# Mutating an antibody Fv against a Bacteroidota endonuclease

The target is an endonuclease from Bacteroidota, possibly just one domain of it. The site combines a highly charged loop with a largely hydrophobic surface of strands and helix.

Target sequence: MDIFVYILFSIKDDDRFEFGFASDLETRIKAHNQGLSPLTKNFRPWKLFATKKVETRSQAAIMVKDLRRMKSKDGMVIYMLQNDFVVSKE

The binder is an antibody Fv with a heavy chain (HC) and a light chain (LC).

Starting design: VH: QVQLQQSGADLVRPGASVKLSCTASGFEFTDFSMHWVKQRPEQGLEWIGRIYPGNGDTKYAPKFQDKATLTADTSSNTAYLQLSSLTSEDTAVYYCGRTSSLGSWGQGTTLTVSS VL: DIVMTQSQKLMSTSVGDRVSITCKASQIVYFFVAWYQQKPGQSPKPLIYLAFFRHTGVPDRFTGSGSGTDFTLTINNVQSDDLADYFCLQHSDDVQTFGAGTKLELK

A model of the two together, with the target as the first chain:
Amino acid sequence: MDIFVYILFSIKDDDRFEFGFASDLETRIKAHNQGLSPLTKNFRPWKLFATKKVETRSQAAIMVKDLRRMKSKDGMVIYMLQNDFVVSKE
Amino acid sequence: QVQLQQSGADLVRPGASVKLSCTASGFEFTDFSMHWVKQRPEQGLEWIGRIYPGNGDTKYAPKFQDKATLTADTSSNTAYLQLSSLTSEDTAVYYCGRTSSLGSWGQGTTLTVSS
Amino acid sequence: DIVMTQSQKLMSTSVGDRVSITCKASQIVYFFVAWYQQKPGQSPKPLIYLAFFRHTGVPDRFTGSGSGTDFTLTINNVQSDDLADYFCLQHSDDVQTFGAGTKLELK
Repeated sequence: MDIFVYILFSIKDDDRFEFGFASDLETRIKAHNQGLSPLTKNFRPWKLFATKKVETRSQAAIMVKDLRRMKSKDGMVIYMLQNDFVVSKE
Repeated sequence: QVQLQQSGADLVRPGASVKLSCTASGFEFTDFSMHWVKQRPEQGLEWIGRIYPGNGDTKYAPKFQDKATLTADTSSNTAYLQLSSLTSEDTAVYYCGRTSSLGSWGQGTTLTVSS
Repeated sequence: DIVMTQSQKLMSTSVGDRVSITCKASQIVYFFVAWYQQKPGQSPKPLIYLAFFRHTGVPDRFTGSGSGTDFTLTINNVQSDDLADYFCLQHSDDVQTFGAGTKLELK
């Protein structure tokens, strides 16, 4: 089963990013856009910015924790590039 | 639908001050940054600064630090740009916009500074 | 301040052509570049955000590319309605800056 670390951005405020992991990205993004999370509902809609496929939930959790520690959007991008995230262009 | 409705054109004399307004609707005003942009005839766009209405935090471009003051009134969902000590160099169209990528723009306010 | 350089101030084209408008940052801005279209008497219209993504309602013939310091807005199959001024913006830094613009006109 594939596990993806994901980075979303808000279409309303494209300086806002959210991080998580899921095996089913489309279902997870749909849940955010349906307002099922208090932290994300006010900045809907959300769109996929980048993903990284990982082997385990433990690896995914570590990467999400690392992303959340970044204090700037520059730090987030550097992390993405160092860890071979795939940027969504559509 | 996001809307940014700006105040009407204004004609002012040099040395005066003016306060331009931008009234927002269609989104939670306190959740997003509001930005101001200047455009002079035959010139490009200049970013003036931004305010977060939710906490009043501001940032200005250095050239506008002593010219512009940004404020917001959360009860009326209105952002304001105050320009002081007006000169002919302040004659321009002023836009408000939402978020740092400026994905929504107001219609612009023409300010004319003339004797 | 980060300088955004649009080296071509004026580009002449024909309907149906492919046009590339460039923007170069004086420092790394990663993906934090937006593109706008402006016609006389109008507010700038958002085209592209985060270097790649089209705003709602922007035709597929507009594409954004680049990262780091070098960015391109490409217009495929230019239409007469595309004749306008085009600006880039960086919002990587707290102090944001626009390019000086590129005017696209018909030959």

Numbering is sequential along each chain, and residues without a chain label belong to the target. At the start, the HC loops meet K12 through R16 and F43, while LC aromatics cover F9, F17, F49, V77 and V87.

Each step mutates the working design, the best one so far. All structures and effects on binding are computed from a model's assessment of the interface, and none is measured.

## HC F32W and LC F53G

Does the variant with HC F32W and LC F53G still hold onto the target as well as before?

No, it is predicted to hold on far less well. HC F32 lies against K12, D13 and F43, and LC F53 against F9, K47, F49 and S88. The variant cannot be placed reliably, and the effects of enlarging one ring and deleting the other cannot be separated.

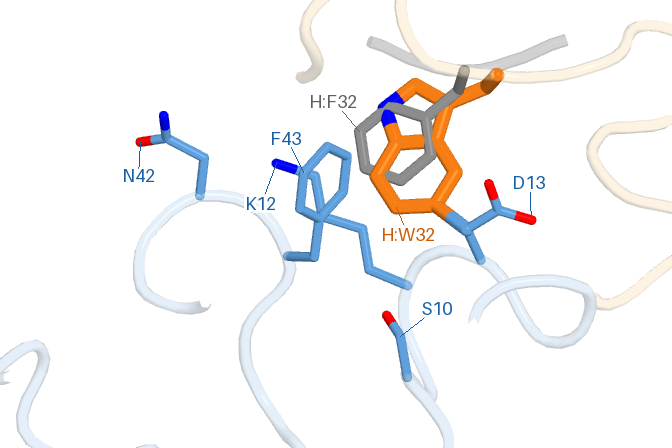
HC F32W is shown near K12, D13 and F43, with the old side chain gray, the new one orange and target residues blue. Here and below, any dashes link polar atoms that lie close in one sampled model; only those that persist from model to model count as bonds in the text.

## LC F53I

Is binding worse or better with LC F53I?

Worse, the prediction says, and no dependable bound structure emerges. Isoleucine is still hydrophobic, so the surface around F9 and F49 may need the reach or flat face of a ring.

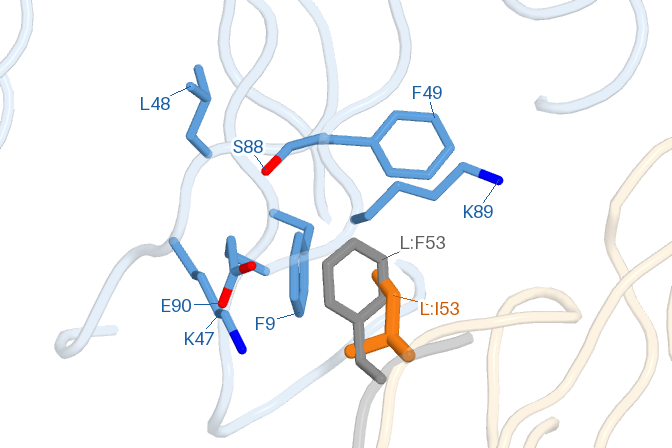
LC F53I is shown with F9, K47, F49 and S88.

## LC F53P

With LC F53P, is binding tightened or loosened?

Loosened, by the look of the model, which again finds no convincing placement. Proline probably cannot cover F9 and F49 as phenylalanine does, and it also constrains the CDR-L2 backbone.

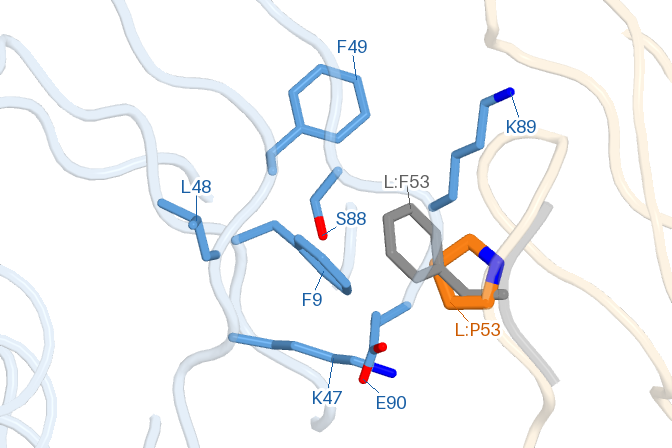
LC F53P appears beside F9, K47, F49 and S88.

## HC T99D and LC Y30D

Do HC T99D and LC Y30D leave the target bound more firmly than the working design does?

No, far less firmly in the prediction. HC T99 rests against D13, and LC Y30 against D74, V77 and I78. The new contacts are uncertain, but each mutation introduces negative charge where a target aspartate lies, making repulsion a plausible cause.

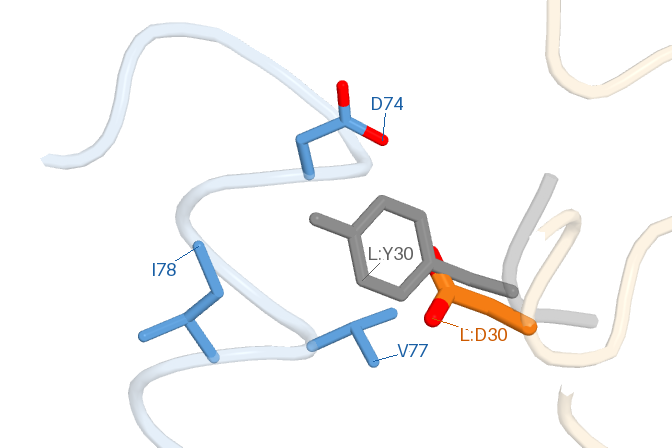
LC Y30D is drawn with D74, V77 and I78.

## HC L102D and LC Y49H

Do HC L102D and LC Y49H compromise recognition of the target?

No, predicted recognition improves, and both join the working design. HC D102 grazes I11 and K12, where leucine has no lasting contact. In the framework, LC H49 keeps the tyrosine's packing against F9 and D14, while neighboring LC L50 gains F17. An aspartate near K12 may be electrostatically favorable, but hydrogen bonds to K12, D15 and K73 disappear elsewhere, so the contacts do not fully explain the gain.

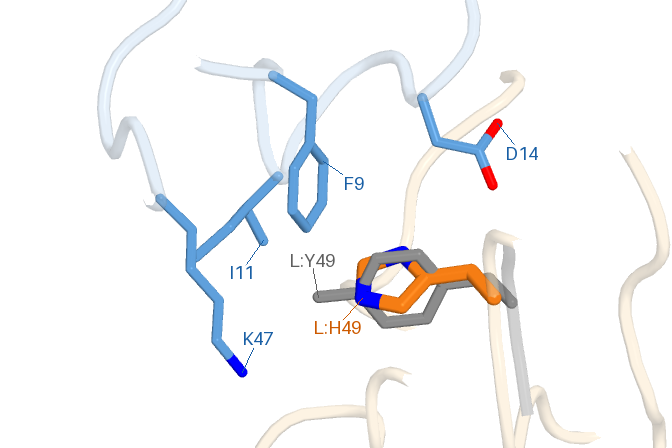
LC Y49H is shown among F9, I11, D14 and K47.

## LC H91K and LC Q96L

What happens to binding when the binder carries LC H91K and LC Q96L?

Predicted binding stays about level, so neither is kept. LC K91 trades the histidine's hydrogen bond to D15 for a salt bridge with D14, and LC L96 gives up a faint touch on D15. HC D31 loses its hydrogen bond to N42, and LC H49 and LC L50 leave D14, perhaps offsetting the new bridge.

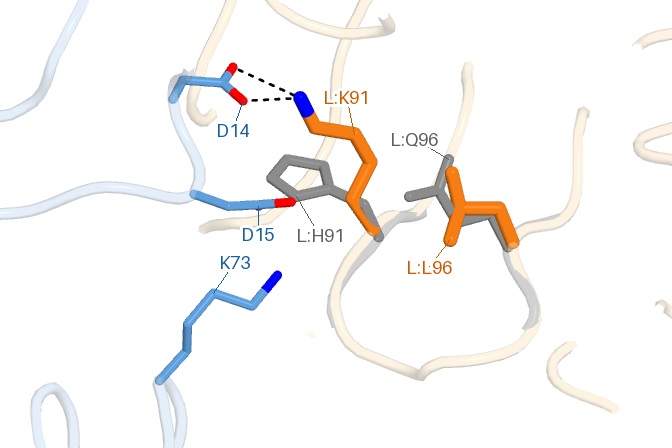
LC H91K and LC Q96L appear with D14, D15 and K73.

## LC H49R and LC H91E

Does the variant with LC H49R and LC H91E hold the target as well as before?

No, its modelled hold is weaker. LC R49 keeps F9 and D14 and adds a hydrogen bond to the S10 backbone. LC E91, however, drops the bond to D15 and puts negative charge near D14, which seems the likelier problem.

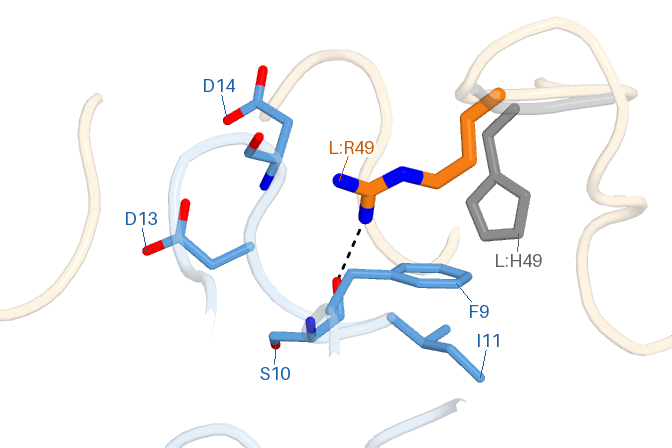
LC H49R is drawn beside F9, S10 and D14.

## LC F31M and LC F32P

Is binding worse or better with LC F31M and LC F32P?

It is computed to be worse. In CDR-L1, LC M31 retains F49 and V77 and adds V87, which LC F52 loses. LC P32 keeps K73 but gives up the ring's packing against F17 and V77, and LC D93 ends up near the like-charged D74. Both lost packing and repulsion may contribute.

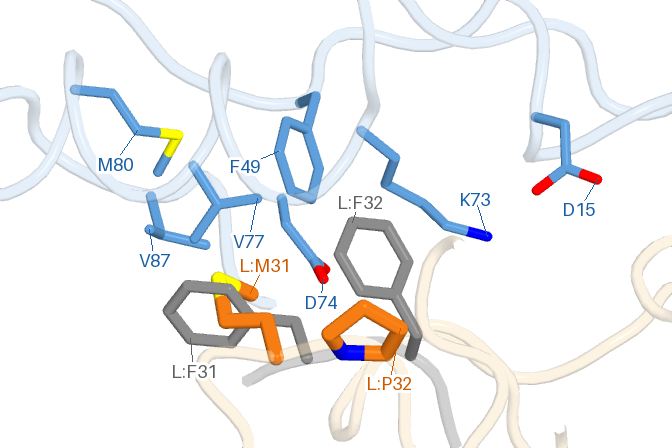
LC F31M and LC F32P are shown with F49, K73, V77 and V87.

## HC F32W and LC L50M

With HC F32W and LC L50M, is binding tightened or loosened?

Loosened, going by the prediction. HC W32 keeps K12 and reaches I11 but leaves D13 and F43, suggesting that the larger ring fits the original spot poorly. LC M50 keeps F9, F17 and F49 but loses D14, so either mutation could be responsible.

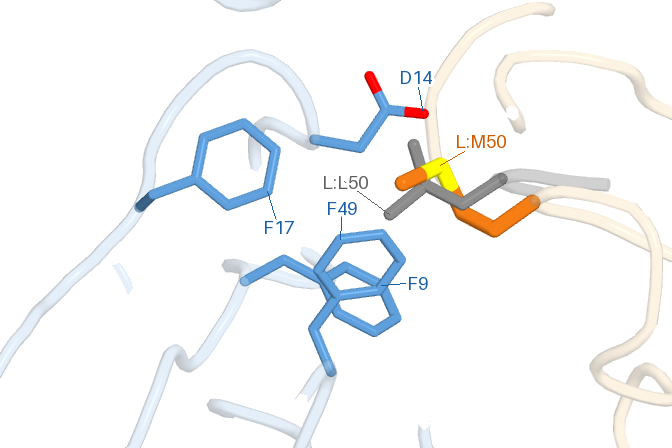
LC L50M appears among F9, D14, F17 and F49.

## LC V33L and LC H49Y

Do LC V33L and LC H49Y leave the target bound more firmly?

No, less firmly, as modelled. Neither side chain at LC 33 makes a lasting target contact, and the restored LC Y49 meets F9 and D14 as histidine does. LC F53 loses S88, but the contacts otherwise explain little. Histidine may suit LC 49 better, or the bulkier leucine may disturb its loop.

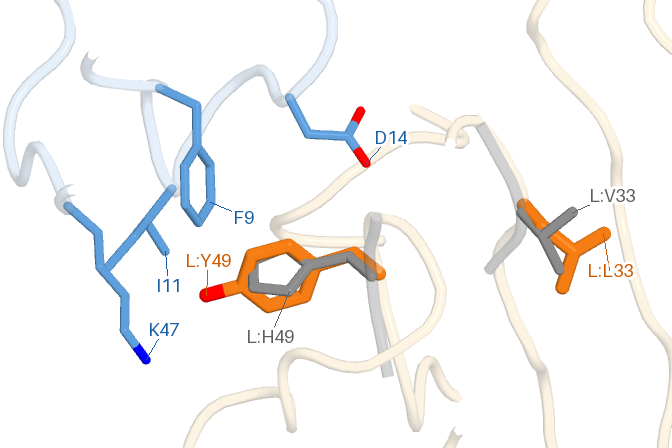
LC H49Y and LC V33L are drawn with F9, I11, D14 and K47.

## LC F31Y and LC H91K

Do LC F31Y and LC H91K compromise recognition?

No, recognition is predicted to improve, and both are carried forward. LC Y31 keeps F49 and V77 and extends to V87. LC K91 again swaps the D15 hydrogen bond for a salt bridge with D14, while HC T99 and HC S101 gain hydrogen bonds to the backbones of K12 and D14, respectively. Since the same lysine brings no gain alongside LC Q96L, the tyrosine may matter, though neither mutation is tested alone.

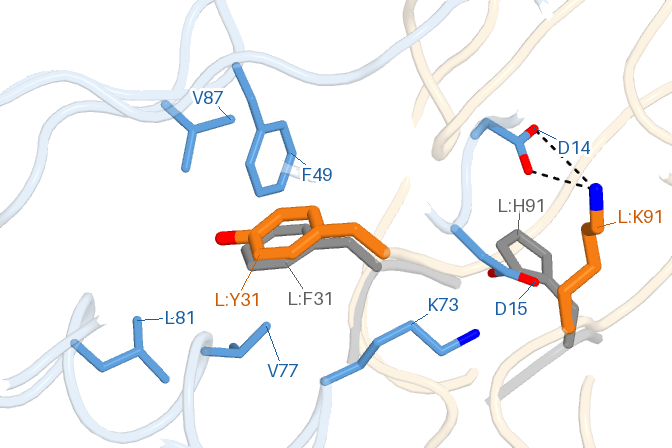
LC F31Y and LC H91K are shown with D14, F49, K73, V77 and V87.

## HC F32K and HC T99Y

What happens to binding with HC F32K and HC T99Y?

It is expected to deteriorate sharply. HC K32 hydrogen-bonds to the K12 backbone but loses F43. HC Y99 only brushes D14, giving up the threonine's bond to the K12 backbone and its packing against D13. HC S101 also loses bonds to the target's backbone, suggesting that CDR-H3 shifts along the charged loop.

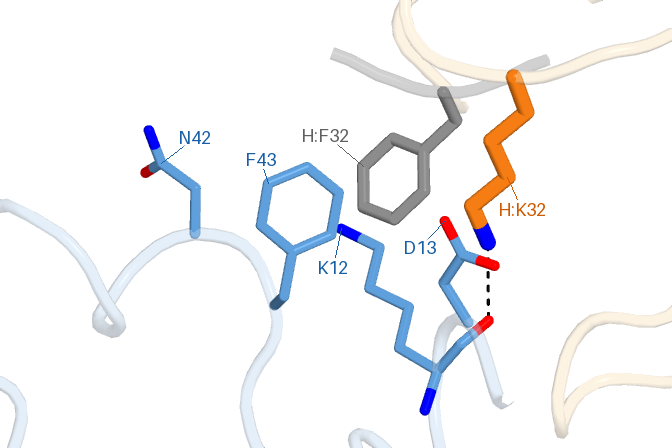
HC F32K appears beside K12, D13, N42 and F43.

## LC Y31I and LC K91H

Does the variant with LC Y31I and LC K91H hold on as well as before?

No, its predicted hold is much weaker, with no trustworthy bound structure. The mutations remove the ring against F49, V77 and V87 and the lysine paired with D14. Earlier designs tolerate LC H91, so suspicion leans toward the isoleucine or the combination.

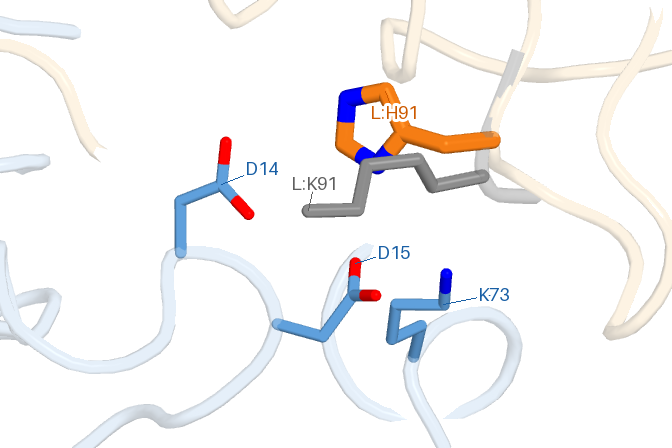
LC K91H is drawn with D14, D15 and K73.

## HC R98F and LC F53L

Is binding worse or better with HC R98F and LC F53L?

Far worse, by the calculation. HC F98 removes a positive charge near K12 but hardly reaches that residue, and HC T99 loses its grip on K12 and D13. LC L53 keeps F9 while losing F49 and S88. Any relief from repulsion appears to be outweighed by these losses.

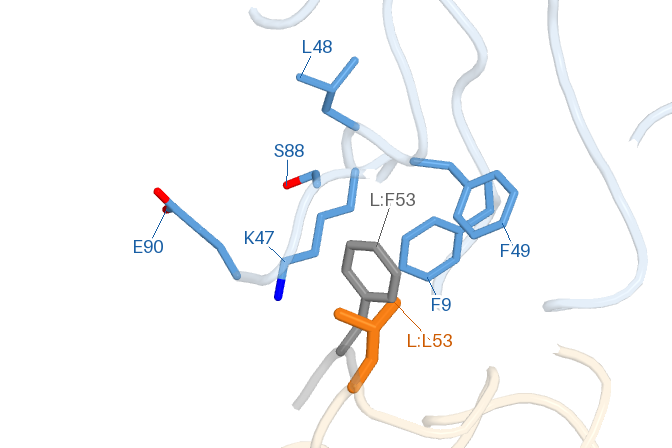
LC F53L is shown near F9, F49 and S88.

## HC F32M

With HC F32M, is binding tightened or loosened?

Loosened, judging by the model. Methionine meets K12, D13 and F43 just as phenylalanine does, yet HC T99 loses its contacts with K12 and D13. A rigid ring may brace this part of the interface better than a flexible chain.

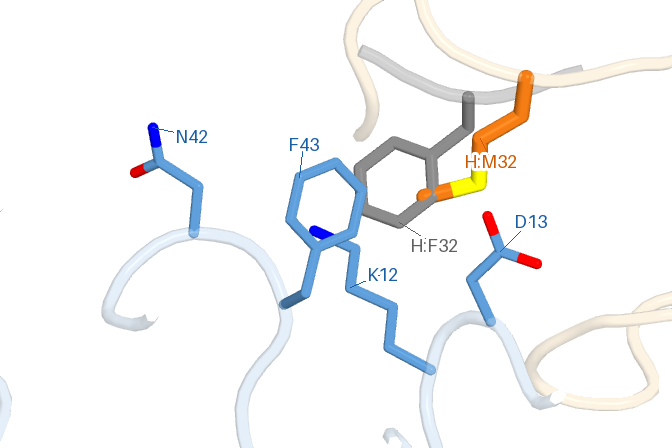
HC F32M appears with K12, D13, N42 and F43.

## HC S100L

Does HC S100L leave the target bound more firmly than the working design does?

Yes, more firmly in the prediction, and the mutation is kept. Neither serine nor leucine makes a persistent target contact here, so the effect is probably indirect, perhaps through the shape of CDR-H3. Neighboring HC S101 gains packing against K12 and a hydrogen bond to D14, while losing its bond to the K12 backbone and its packing against D14. LC F32 also picks up M76.

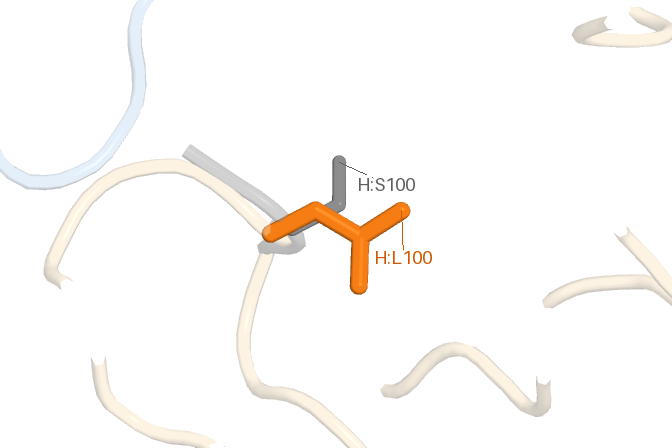
HC S100L is shown with no target residue close enough to be drawn.

## HC F32Y and HC S101N

Do HC F32Y and HC S101N compromise recognition?

Yes, modelled recognition suffers. HC Y32 hydrogen-bonds to the N42 backbone but leaves K12, and HC D31 loses its own bond to N42. HC N101 still bonds to D14, but loses D13 and exchanges a bond to the D14 backbone for one to that of I11. The larger polar side chains seem to displace contacts as they add others.

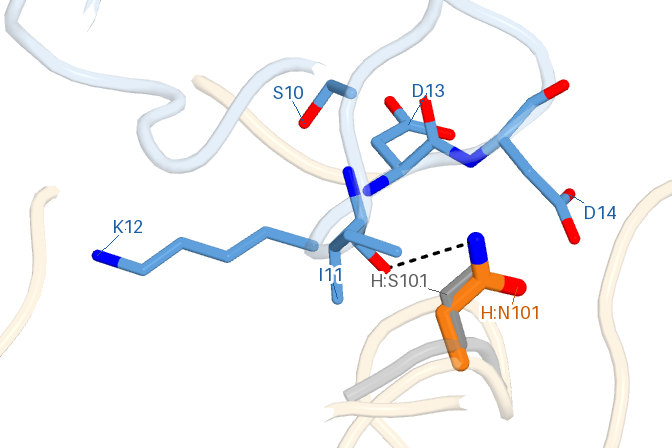
HC S101N is drawn beside I11, K12, D13 and D14.

## LC F52L and LC K91A

What happens to binding when the binder carries LC F52L and LC K91A?

Predicted binding falls steeply. LC F52 lies against V87 and K89, whereas leucine only skims V87, S88 and E90. LC A91 keeps its backbone hydrogen bond to K73 but cannot form the salt bridge with D14. Both losses plausibly count.

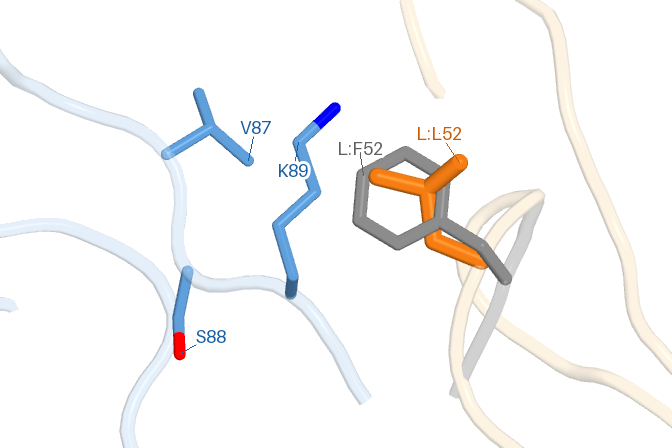
LC F52L appears with V87, S88 and K89.

## The final design

The best design carries HC S100L, HC L102D, LC F31Y, LC Y49H and LC H91K. It is predicted to bind far better than the starting design, and its interface is modelled with confidence.

Final sequence: VH: QVQLQQSGADLVRPGASVKLSCTASGFEFTDFSMHWVKQRPEQGLEWIGRIYPGNGDTKYAPKFQDKATLTADTSSNTAYLQLSSLTSEDTAVYYCGRTLSDGSWGQGTTLTVSS VL: DIVMTQSQKLMSTSVGDRVSITCKASQIVYYFVAWYQQKPGQSPKPLIHLAFFRHTGVPDRFTGSGSGTDFTLTINNVQSDDLADYFCLQKSDDVQTFGAGTKLELK

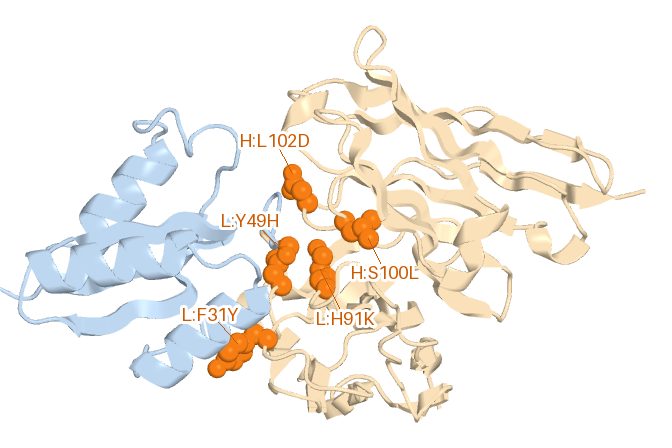
The whole final complex is shown with the target pale blue, the binder pale orange and the side chains that differ from the start as orange spheres.

## What this target wants from a binder

Over the hydrophobic surface, the predictions favor aromatic side chains. LC Y30, LC Y31 and LC F32 gather around V77, LC F52 covers V87 and K89, and LC F53 joins the aliphatic LC L50 on F9 and F49. The evidence is clearest for LC F53, where isoleucine or proline alone weakens predicted binding.

Along the charged loop, they favor complementary charge and compact hydrogen-bonding groups. LC K91, LC H49 and HC S101 converge on D14, HC T99 bonds to the K12 backbone, and HC D31 engages R16, N42 and F43. These preferences are less certain, since they rest on paired mutations or on contacts alone. At HC 32, against K12, D13 and F43, phenylalanine outdoes methionine, and every pair that replaces it also fares worse. Leucine at HC 100 helps without steady target contact, so positions just behind the interface deserve attention too.

The predictions argue against placing new acidic side chains beside D13, D14 or D74, trading interface rings for smaller or more flexible groups, and enlarging HC T99 or HC S101 at the expense of their bonds to the target's backbone.